The target is a zinc finger DksA/TraR C4-type domain-containing protein.

Target sequence: MDTARFAAIIDDHIDSARAKIDTVLADIREVTAAAKDTPADDEHDPEGTTVSVERANEVSMLAALEASLVELLDARVRLDDGAYGICERCGEPIPEARLEIRPEARFCVACAAAARRR

Starting minibinder: PSRATFRKRLAAARNFFKGASVSDGHELRAIIEFVQRLIDDVEAEGNPDFDDIADELRDLKRDVEEKYAQR

Computed backbone of the complex, before any changes:
């Protein structure tokens, strides 16, 4: 495995997640400005976040992007430890093609499918 | 995992915090969650020789939380 190549892949995915968070936040601000006569219709967030039906999807996207960042940070650590690319259940190498698409993966395809059914 | 492995993970977490953008808050929340997972992993070993590493991770978590609160 080319450690430097996968370091770049993981770091690019981290940067992409950061950029997507910024885009979603910018979209929330734009929708809020365009719909300024639309009242906040849900309970108030103590931090002043306004939630509407349109924003519920964007809040869910932000939560998913944050969760993605956690998994990518974990993958980056495994790369630094020398443990990257090894299935944590069966000990076999994770195919590089899988890691190129899902650099955060901790399991091979078969073990990932088995973990989801438990 | 060995003591050396946990020390490497602590160092990586410190580097993530050093490079973090504080302006959106979501990266800081992701780092907090990641550091908590490291704490949980250290404590799951049940090894008193790792208690200093757990303490350093708790200090780091507090530092990231303080940065988050300053937003």
């Amino acid at each position: 495995m080319d450690t430097a190549r996968f370091a770049a892949i993981i770091d690019d995915h981290i940067d992409s997640a950061r950029a997507k968070i910024d885009t979603v936040l910018a979209d929330i601000r734009e929708v809020t400005a365009a719909a300024k006569d639309t009242p906040a219709d849900d309970e108030h967030d103590p931090e002043g976040t306004t939630v509407s039906v349109e924003r519920a999807n964007e809040v869910s996207m932000l939560a998913a992007l944050e969760a993605s960042l956690v998994e990518l940070l974990d993958a980056r650590v495994r790369l630094d430890d020398g443990a990257y690319g090894i299935c944590e259940r069966c000990g076999e190498p994770i195919p590089e093609a899988r890691l190129e698409i899902r650099p955060e993966a901790r399991f091979c395809v078969a073990c990932a499918a088995a973990a989801r059914r438990r | 995992p060995s003591r050396a492995t946990f020390r490497k993970r602590l160092a990586a977490a410190r580097n993530f915090f050093k490079g973090a953008s504080v302006s959106d808050g979501h990266e800081l929340r992701a780092i907090i969650e990641f550091v908590q997972r490291l704490i949980d992993d250290v404590e799951a070993e049940g090894n008193p020789d790792f208690d200093d590493i757990a303490d350093e991770l708790r200090d780091l978590k507090r530092d990231v939380e303080e940065k988050y609160a300053q937003r």

Every structure here is predicted, and each statement about binding is computed from those models rather than measured.

## Round 1: positions 8 and 34

Swapping K to T at position 8 and F to H at position 34 is predicted to diminish binding, so the starting design remains the parent sequence. F34, on the binder's second helix, rests against target L73, D74 and V77, while K8, on the first helix, only grazes target D81. The variant cannot be placed reliably on the target. A polar histidine may suit that largely hydrophobic patch poorly, but the two swaps cannot be separated.

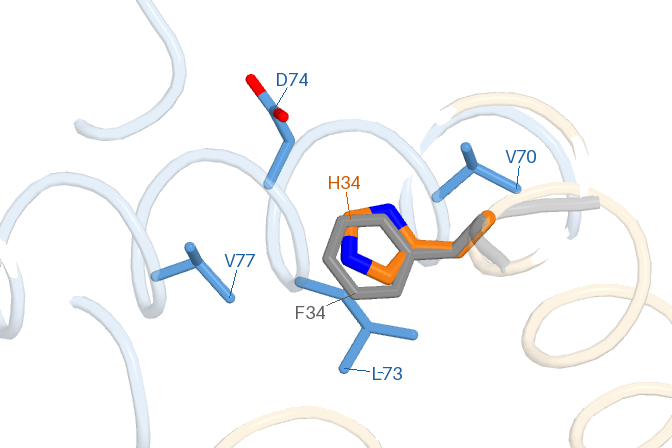
F to H at position 34, overlaid on the earlier pose, with the old side chain gray, the new one orange and target V70, L73, D74 and V77 blue. Dashes in these pictures mark polar contacts in a single prediction; the text goes by what most predictions agree on, which may be fewer bonds.

## Round 2: positions 15 and 34

N to R at position 15, together with F to L at position 34, is predicted to boost binding greatly. Both swaps enter the parent sequence.

On the first helix, N15 has no steady partner, whereas R15 forms a salt bridge with target D80, despite lying near the positive target R76. L34 keeps the phenylalanine's contacts with target L73, D74 and V77. Binder E27 also gains contact with target L69, and binder A30 with target V70, so the smaller leucine may let the second helix settle closer. The gain could come from either swap or both.

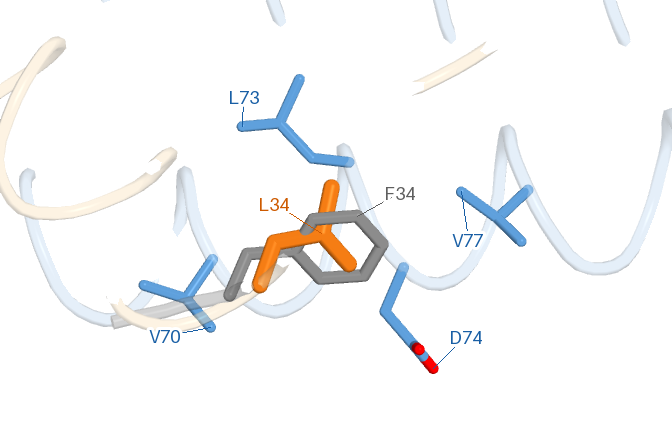
F to L at position 34, beside target V70, L73, D74 and V77.

## Round 3: positions 19 and 37

This round pairs G to Q at position 19 with R to N at position 37, and predicted binding diminishes sharply. The binder's R37 forms a salt bridge with target E71, although it sits near target R106; the shorter, neutral N37 holds no steady contact. In the binder's loop, G19 only brushes target R18, while Q19 makes a backbone hydrogen bond to target K20. The whole binder also sits differently. Losing the bridge or the glycine's flexibility could be responsible, and neither swap is kept.

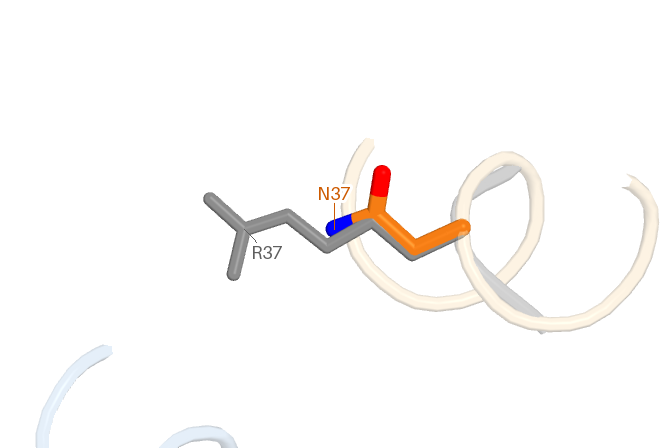
R to N at position 37, with the old binder overlaid on the new pose and no target residue close enough to draw.

## Round 4: position 16

F to V at position 16 is predicted to diminish binding greatly. From the first helix, F16 spans target L73, R76 and V77, but valine reaches only L73. Binder A12 picks up contacts with target V77 and D80, which apparently cannot replace the broad face of the ring. The parent sequence keeps F16.

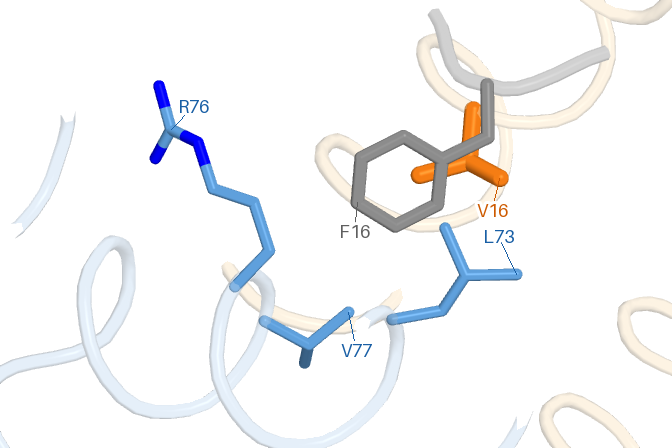
F to V at position 16, with target L73, R76 and V77.

## Round 5: position 31

With I to M at position 31, binding is predicted to diminish steeply, and the swap is dropped. Both side chains merely skim target L73, so the contacts do not explain the result. One possibility is that isoleucine helps hold the second helix in place within the binder, a job the more flexible methionine might do less well.

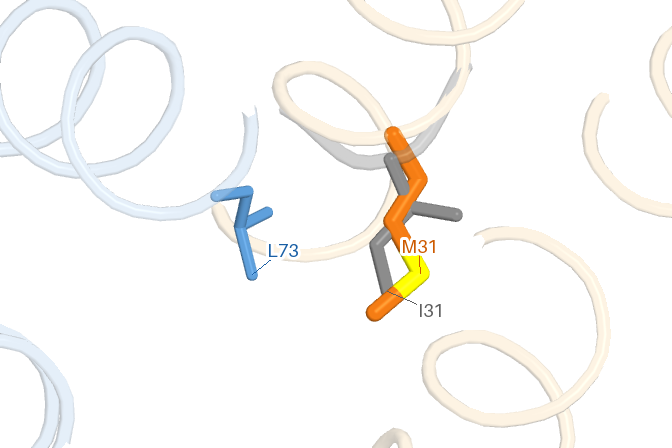
I to M at position 31, near target L73.

## Round 6: position 12

Changing A to L at position 12 diminishes predicted binding. A12, on the first helix, sits at the edge of contact with target V77 and D80, and leucine presses against both as well as target R76. However, binder R15 loses its salt bridge to target D80, and binder F16 loses target V77. The larger side chain seems to gain its contacts by crowding its neighbors, and A12 stays.

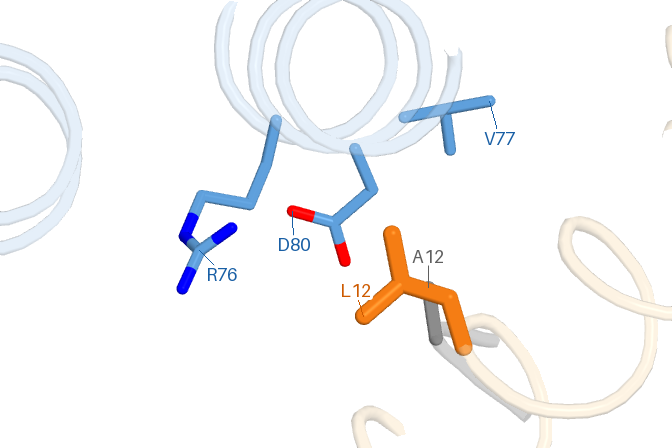
A to L at position 12, with target R76, V77 and D80.

## Round 7: positions 16 and 29

Together, F to I at position 16 and R to Y at position 29 are predicted to diminish binding. I16 retains target L73 but gives up R76 and V77. On the second helix, Y29 still lies against target E66 but cannot form arginine's salt bridge with it. Binder A12 gains target V77 and D80, while binder T5 loses target D81. Each swap removes a plausible source of attraction, and neither is carried forward.

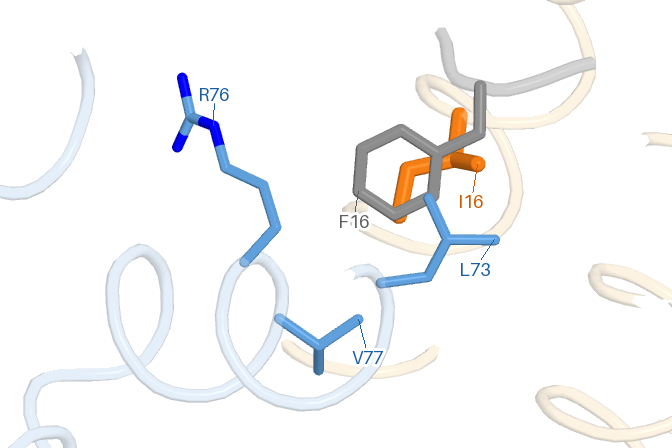
F to I at position 16, beside target L73, R76 and V77.

## Round 8: position 16

The swap is F to Q at position 16, and it is predicted to diminish binding severely. No dependable bound arrangement emerges, so glutamine's contacts are unknown. A flexible, polar amide is probably a poor substitute for a flat ring lying across target L73, R76 and V77. The parent sequence is unchanged.

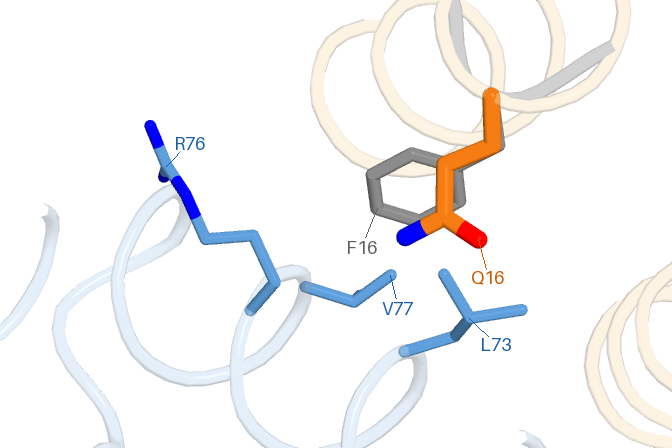
F to Q at position 16, overlaid on the earlier pose with target L73, R76 and V77.

## Round 9: positions 8 and 34

Combining K to Y at position 8 with L to A at position 34 greatly diminishes predicted binding, and both are discarded. In the parent sequence, K8 hardly reaches target D80 and D81, whereas L34 sits against target L73, D74 and V77. The variant's placement is uncertain. Alanine is probably too short to cover leucine's patch, though removing a positive charge near two target aspartates may also matter.

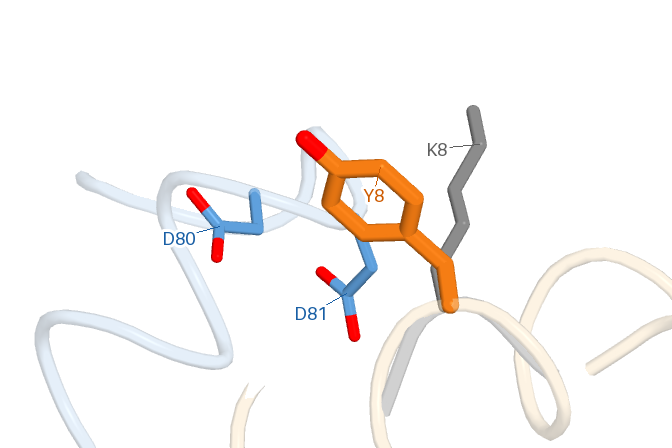
K to Y at position 8, overlaid on the earlier pose with target D80 and D81.

## Round 10: positions 9 and 24

R to V at position 9 comes with D to S at position 24, a pair predicted to diminish binding heavily. R9, on the first helix, touches target V77 and forms a salt bridge with target D81. The loop residue D24 lies near target D22, a like charge. Serine might ease that repulsion, but valine cannot replace arginine's reach or charge. With no trustworthy model of the complex, the effects remain unresolved, and neither swap is kept.

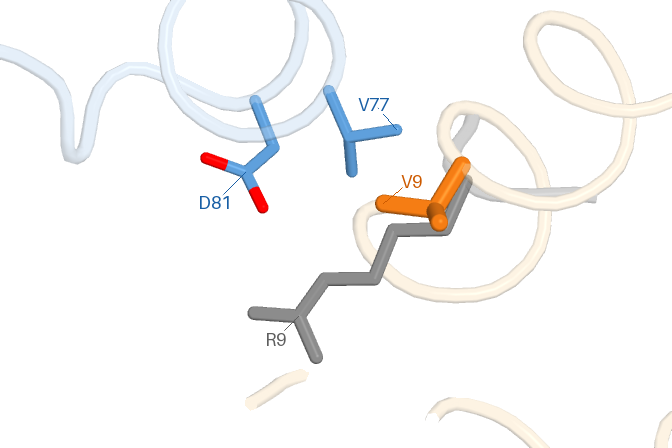
R to V at position 9, overlaid on the earlier pose with target V77 and D81.

## Round 11: position 3

R to Y at position 3 is predicted to leave binding about the same. This position is near the start of the first helix, and neither residue makes lasting contact with the target. That probably explains why such a large change in chemistry has so little effect. The parent sequence retains R3.

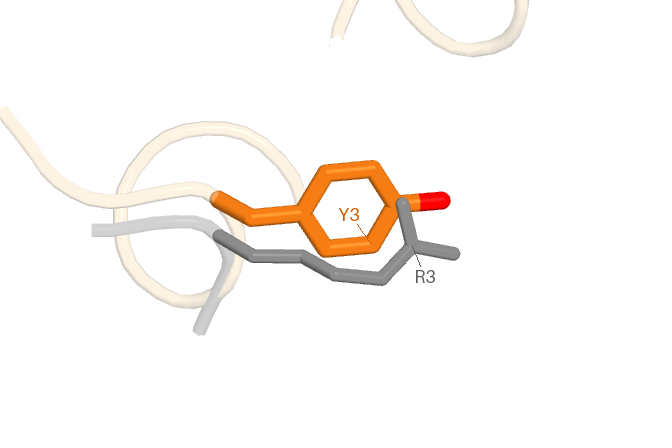
R to Y at position 3, with no target residue near enough to draw.

## Round 12: position 27

After a swap of E to K at position 27, binding is predicted to diminish drastically. E27, early in the second helix, contacts target R18 and L69 and forms a salt bridge with R18. The lysine variant has no reliable placement. A reasonable inference is that a positive charge here repels the target arginine, and the swap is not adopted.

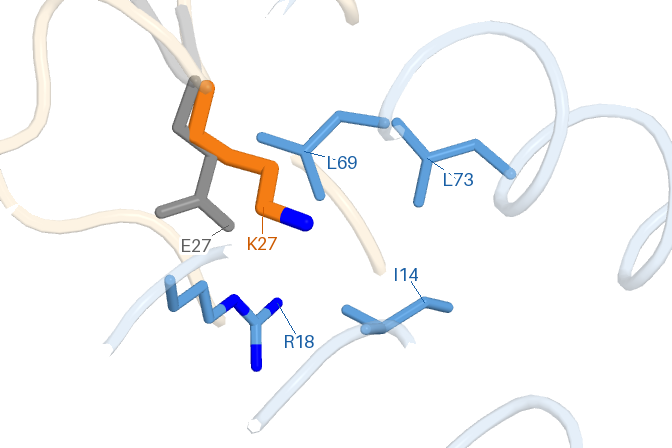
E to K at position 27, overlaid on the earlier pose with target I14, R18, L69 and L73.

## Round 13: position 16

Swapping F to L at position 16 is predicted to diminish binding by a wide margin, so F16 stays. Leucine keeps target L73 but misses R76 and V77. Binder A12 gains target V77, while binder T5 and E27 lose their packing against target D81 and R18, respectively. Valine, isoleucine and leucine all show the same reduced footprint, suggesting that hydrophobicity alone is not enough here.

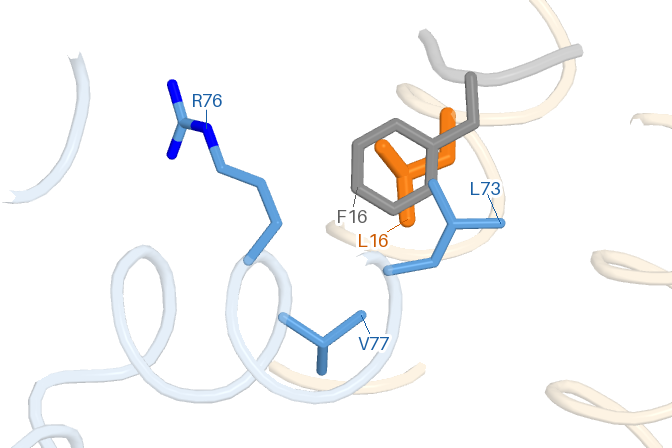
F to L at position 16, with target L73, R76 and V77.

## Round 14: position 16

With F to H at position 16, predicted binding is essentially unchanged. Histidine lies against target L73 and R76 and adds a hydrogen bond to the backbone of L73. It lacks phenylalanine's contact with target V77, but binder A12 now meets both V77 and D80. Since this polar ring is tolerated where leucine and glutamine are not, a flat aromatic shape appears to be what matters. The parent sequence still carries F16.

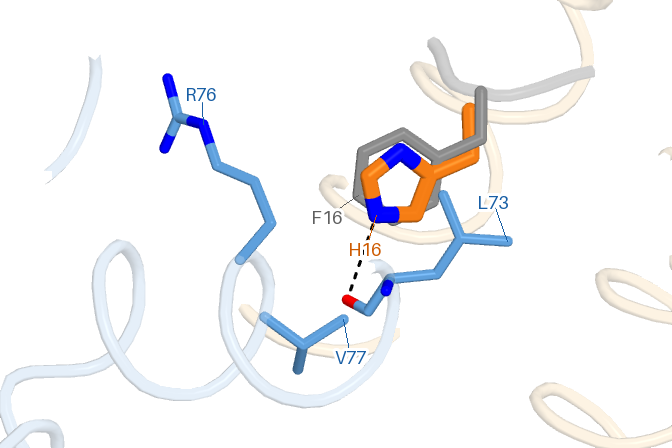
F to H at position 16, beside target L73, R76 and V77.

## Round 15: position 29

On its own, R to Y at position 29 is predicted to diminish binding greatly, and R29 is retained. Tyrosine stays against target E66 but loses the salt bridge, which suggests that the charge pairing is the valuable part. The loss is larger than in round 7, where this swap accompanies F to I at position 16. The contacts do not explain that difference, and it warns against simply adding up effects.

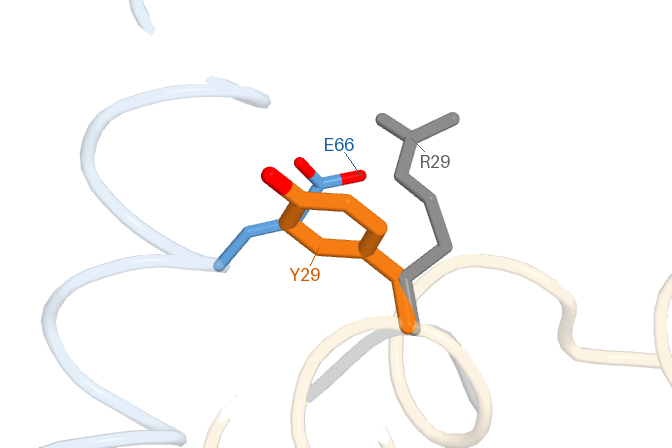
R to Y at position 29, next to target E66.

## Round 16: position 34

L to Y at position 34 sharply diminishes predicted binding. L34 fits against target L73, D74 and V77, while the tyrosine variant cannot be positioned with confidence. Phenylalanine makes those same contacts in the starting design, so a ring can be accommodated. Tyrosine may be too long, or its hydroxyl may be costly to bury. L34 remains in the parent sequence.

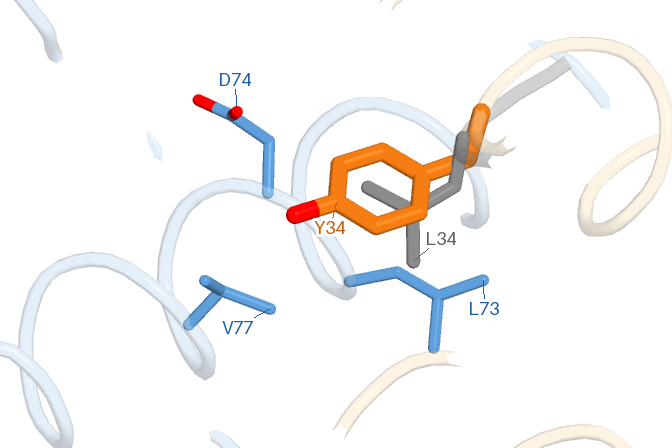
L to Y at position 34, with target L73, D74 and V77.

## Round 17: position 9

A single swap, R to Q at position 9, is predicted to diminish binding severely and is not kept. R9 lies along target V77 and pairs with target D81, whereas the variant yields no convincing complex. Glutamine is polar and comfortable in a helix, so the likely problem is its shorter reach and missing charge. Unlike round 10, this comparison isolates the importance of R9.

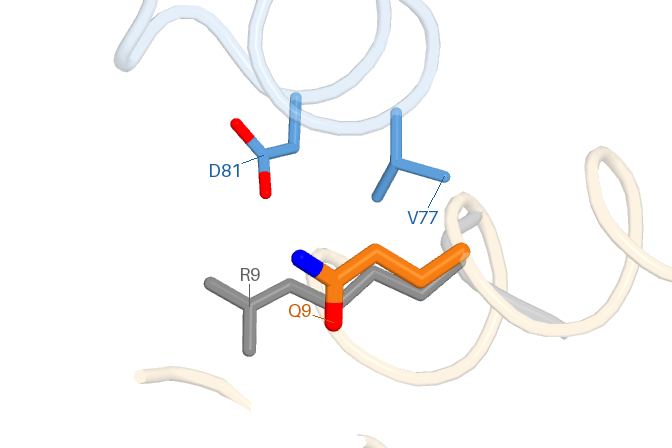
R to Q at position 9, overlaid on the earlier pose with target V77 and D81.

## Round 18: position 27

E to L at position 27 is predicted to boost binding, and it joins the parent sequence. Leucine still rests against target R18, although glutamate's salt bridge and its contact with target L69 are gone. Binder D24 now forms a salt bridge with R18 instead, and binder A12 gains target V77. Leucine may suit the hydrocarbon stem of the arginine while D24 satisfies its charge. This also suggests that the loss in round 12 owes more to the added lysine than to the missing glutamate.

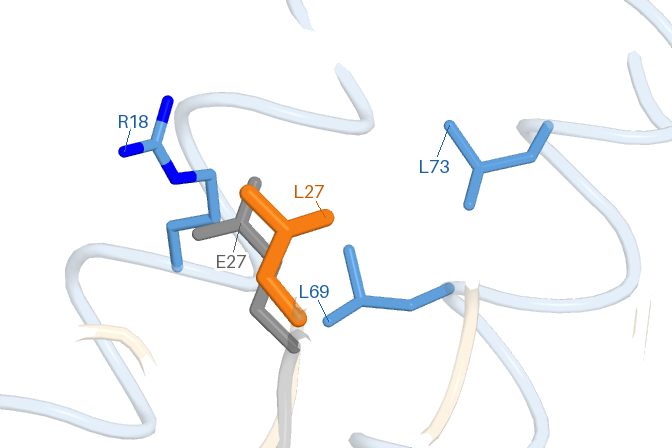
E to L at position 27, with target R18, L69 and L73.

## What the predictions favor

The best design overall is: PSRATFRKRLAAARRFFKGASVSDGHLLRAIIELVQRLIDDVEAEGNPDFDDIADELRDLKRDVEEKYAQR

It carries N to R at position 15, E to L at position 27 and F to L at position 34. Together these are predicted to boost binding greatly over the start, and the interface is modelled with confidence.

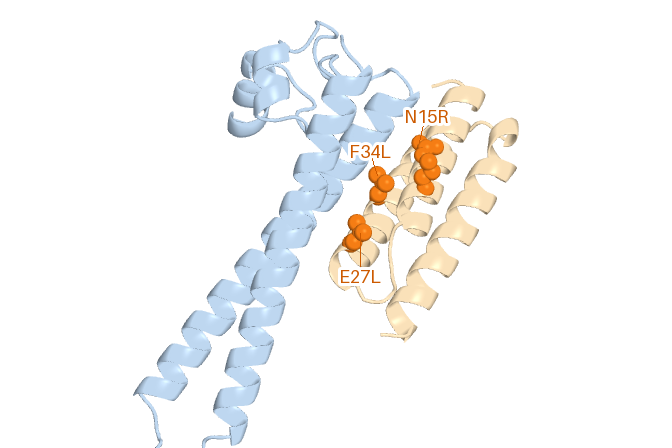
The whole final complex, with the target pale blue, the binder pale orange and the side chains that differ from the start as orange spheres.

At the center of the interface, the predictions favor covering target L73 and V77 from two binder helices. Position 16 needs a flat ring, either F or H, and fares poorly with aliphatic residues or glutamine. Leucine occupies position 34 in the best designs. Tyrosine is unfavorable there, as are the double swaps that introduce histidine or alanine. Nearby, binder A30 and E33 extend the contact to target V70.

Around that center, the target's acidic residues favor arginines. Binder R9 pairs with target D81 and binder R29 with target E66, and single swaps support both. Binder R15 and R37 pair with target D80 and E71, respectively, though their value is tested only alongside other changes. Near the positive target R18, the preference is for leucine at position 27, with binder D24 supplying the opposite charge.

The predictions argue against neutralizing R9 or R29, placing lysine at position 27, or enlarging A12 to leucine at the expense of its neighbors. They also favor keeping I31 over methionine, even though that position scarcely meets the target.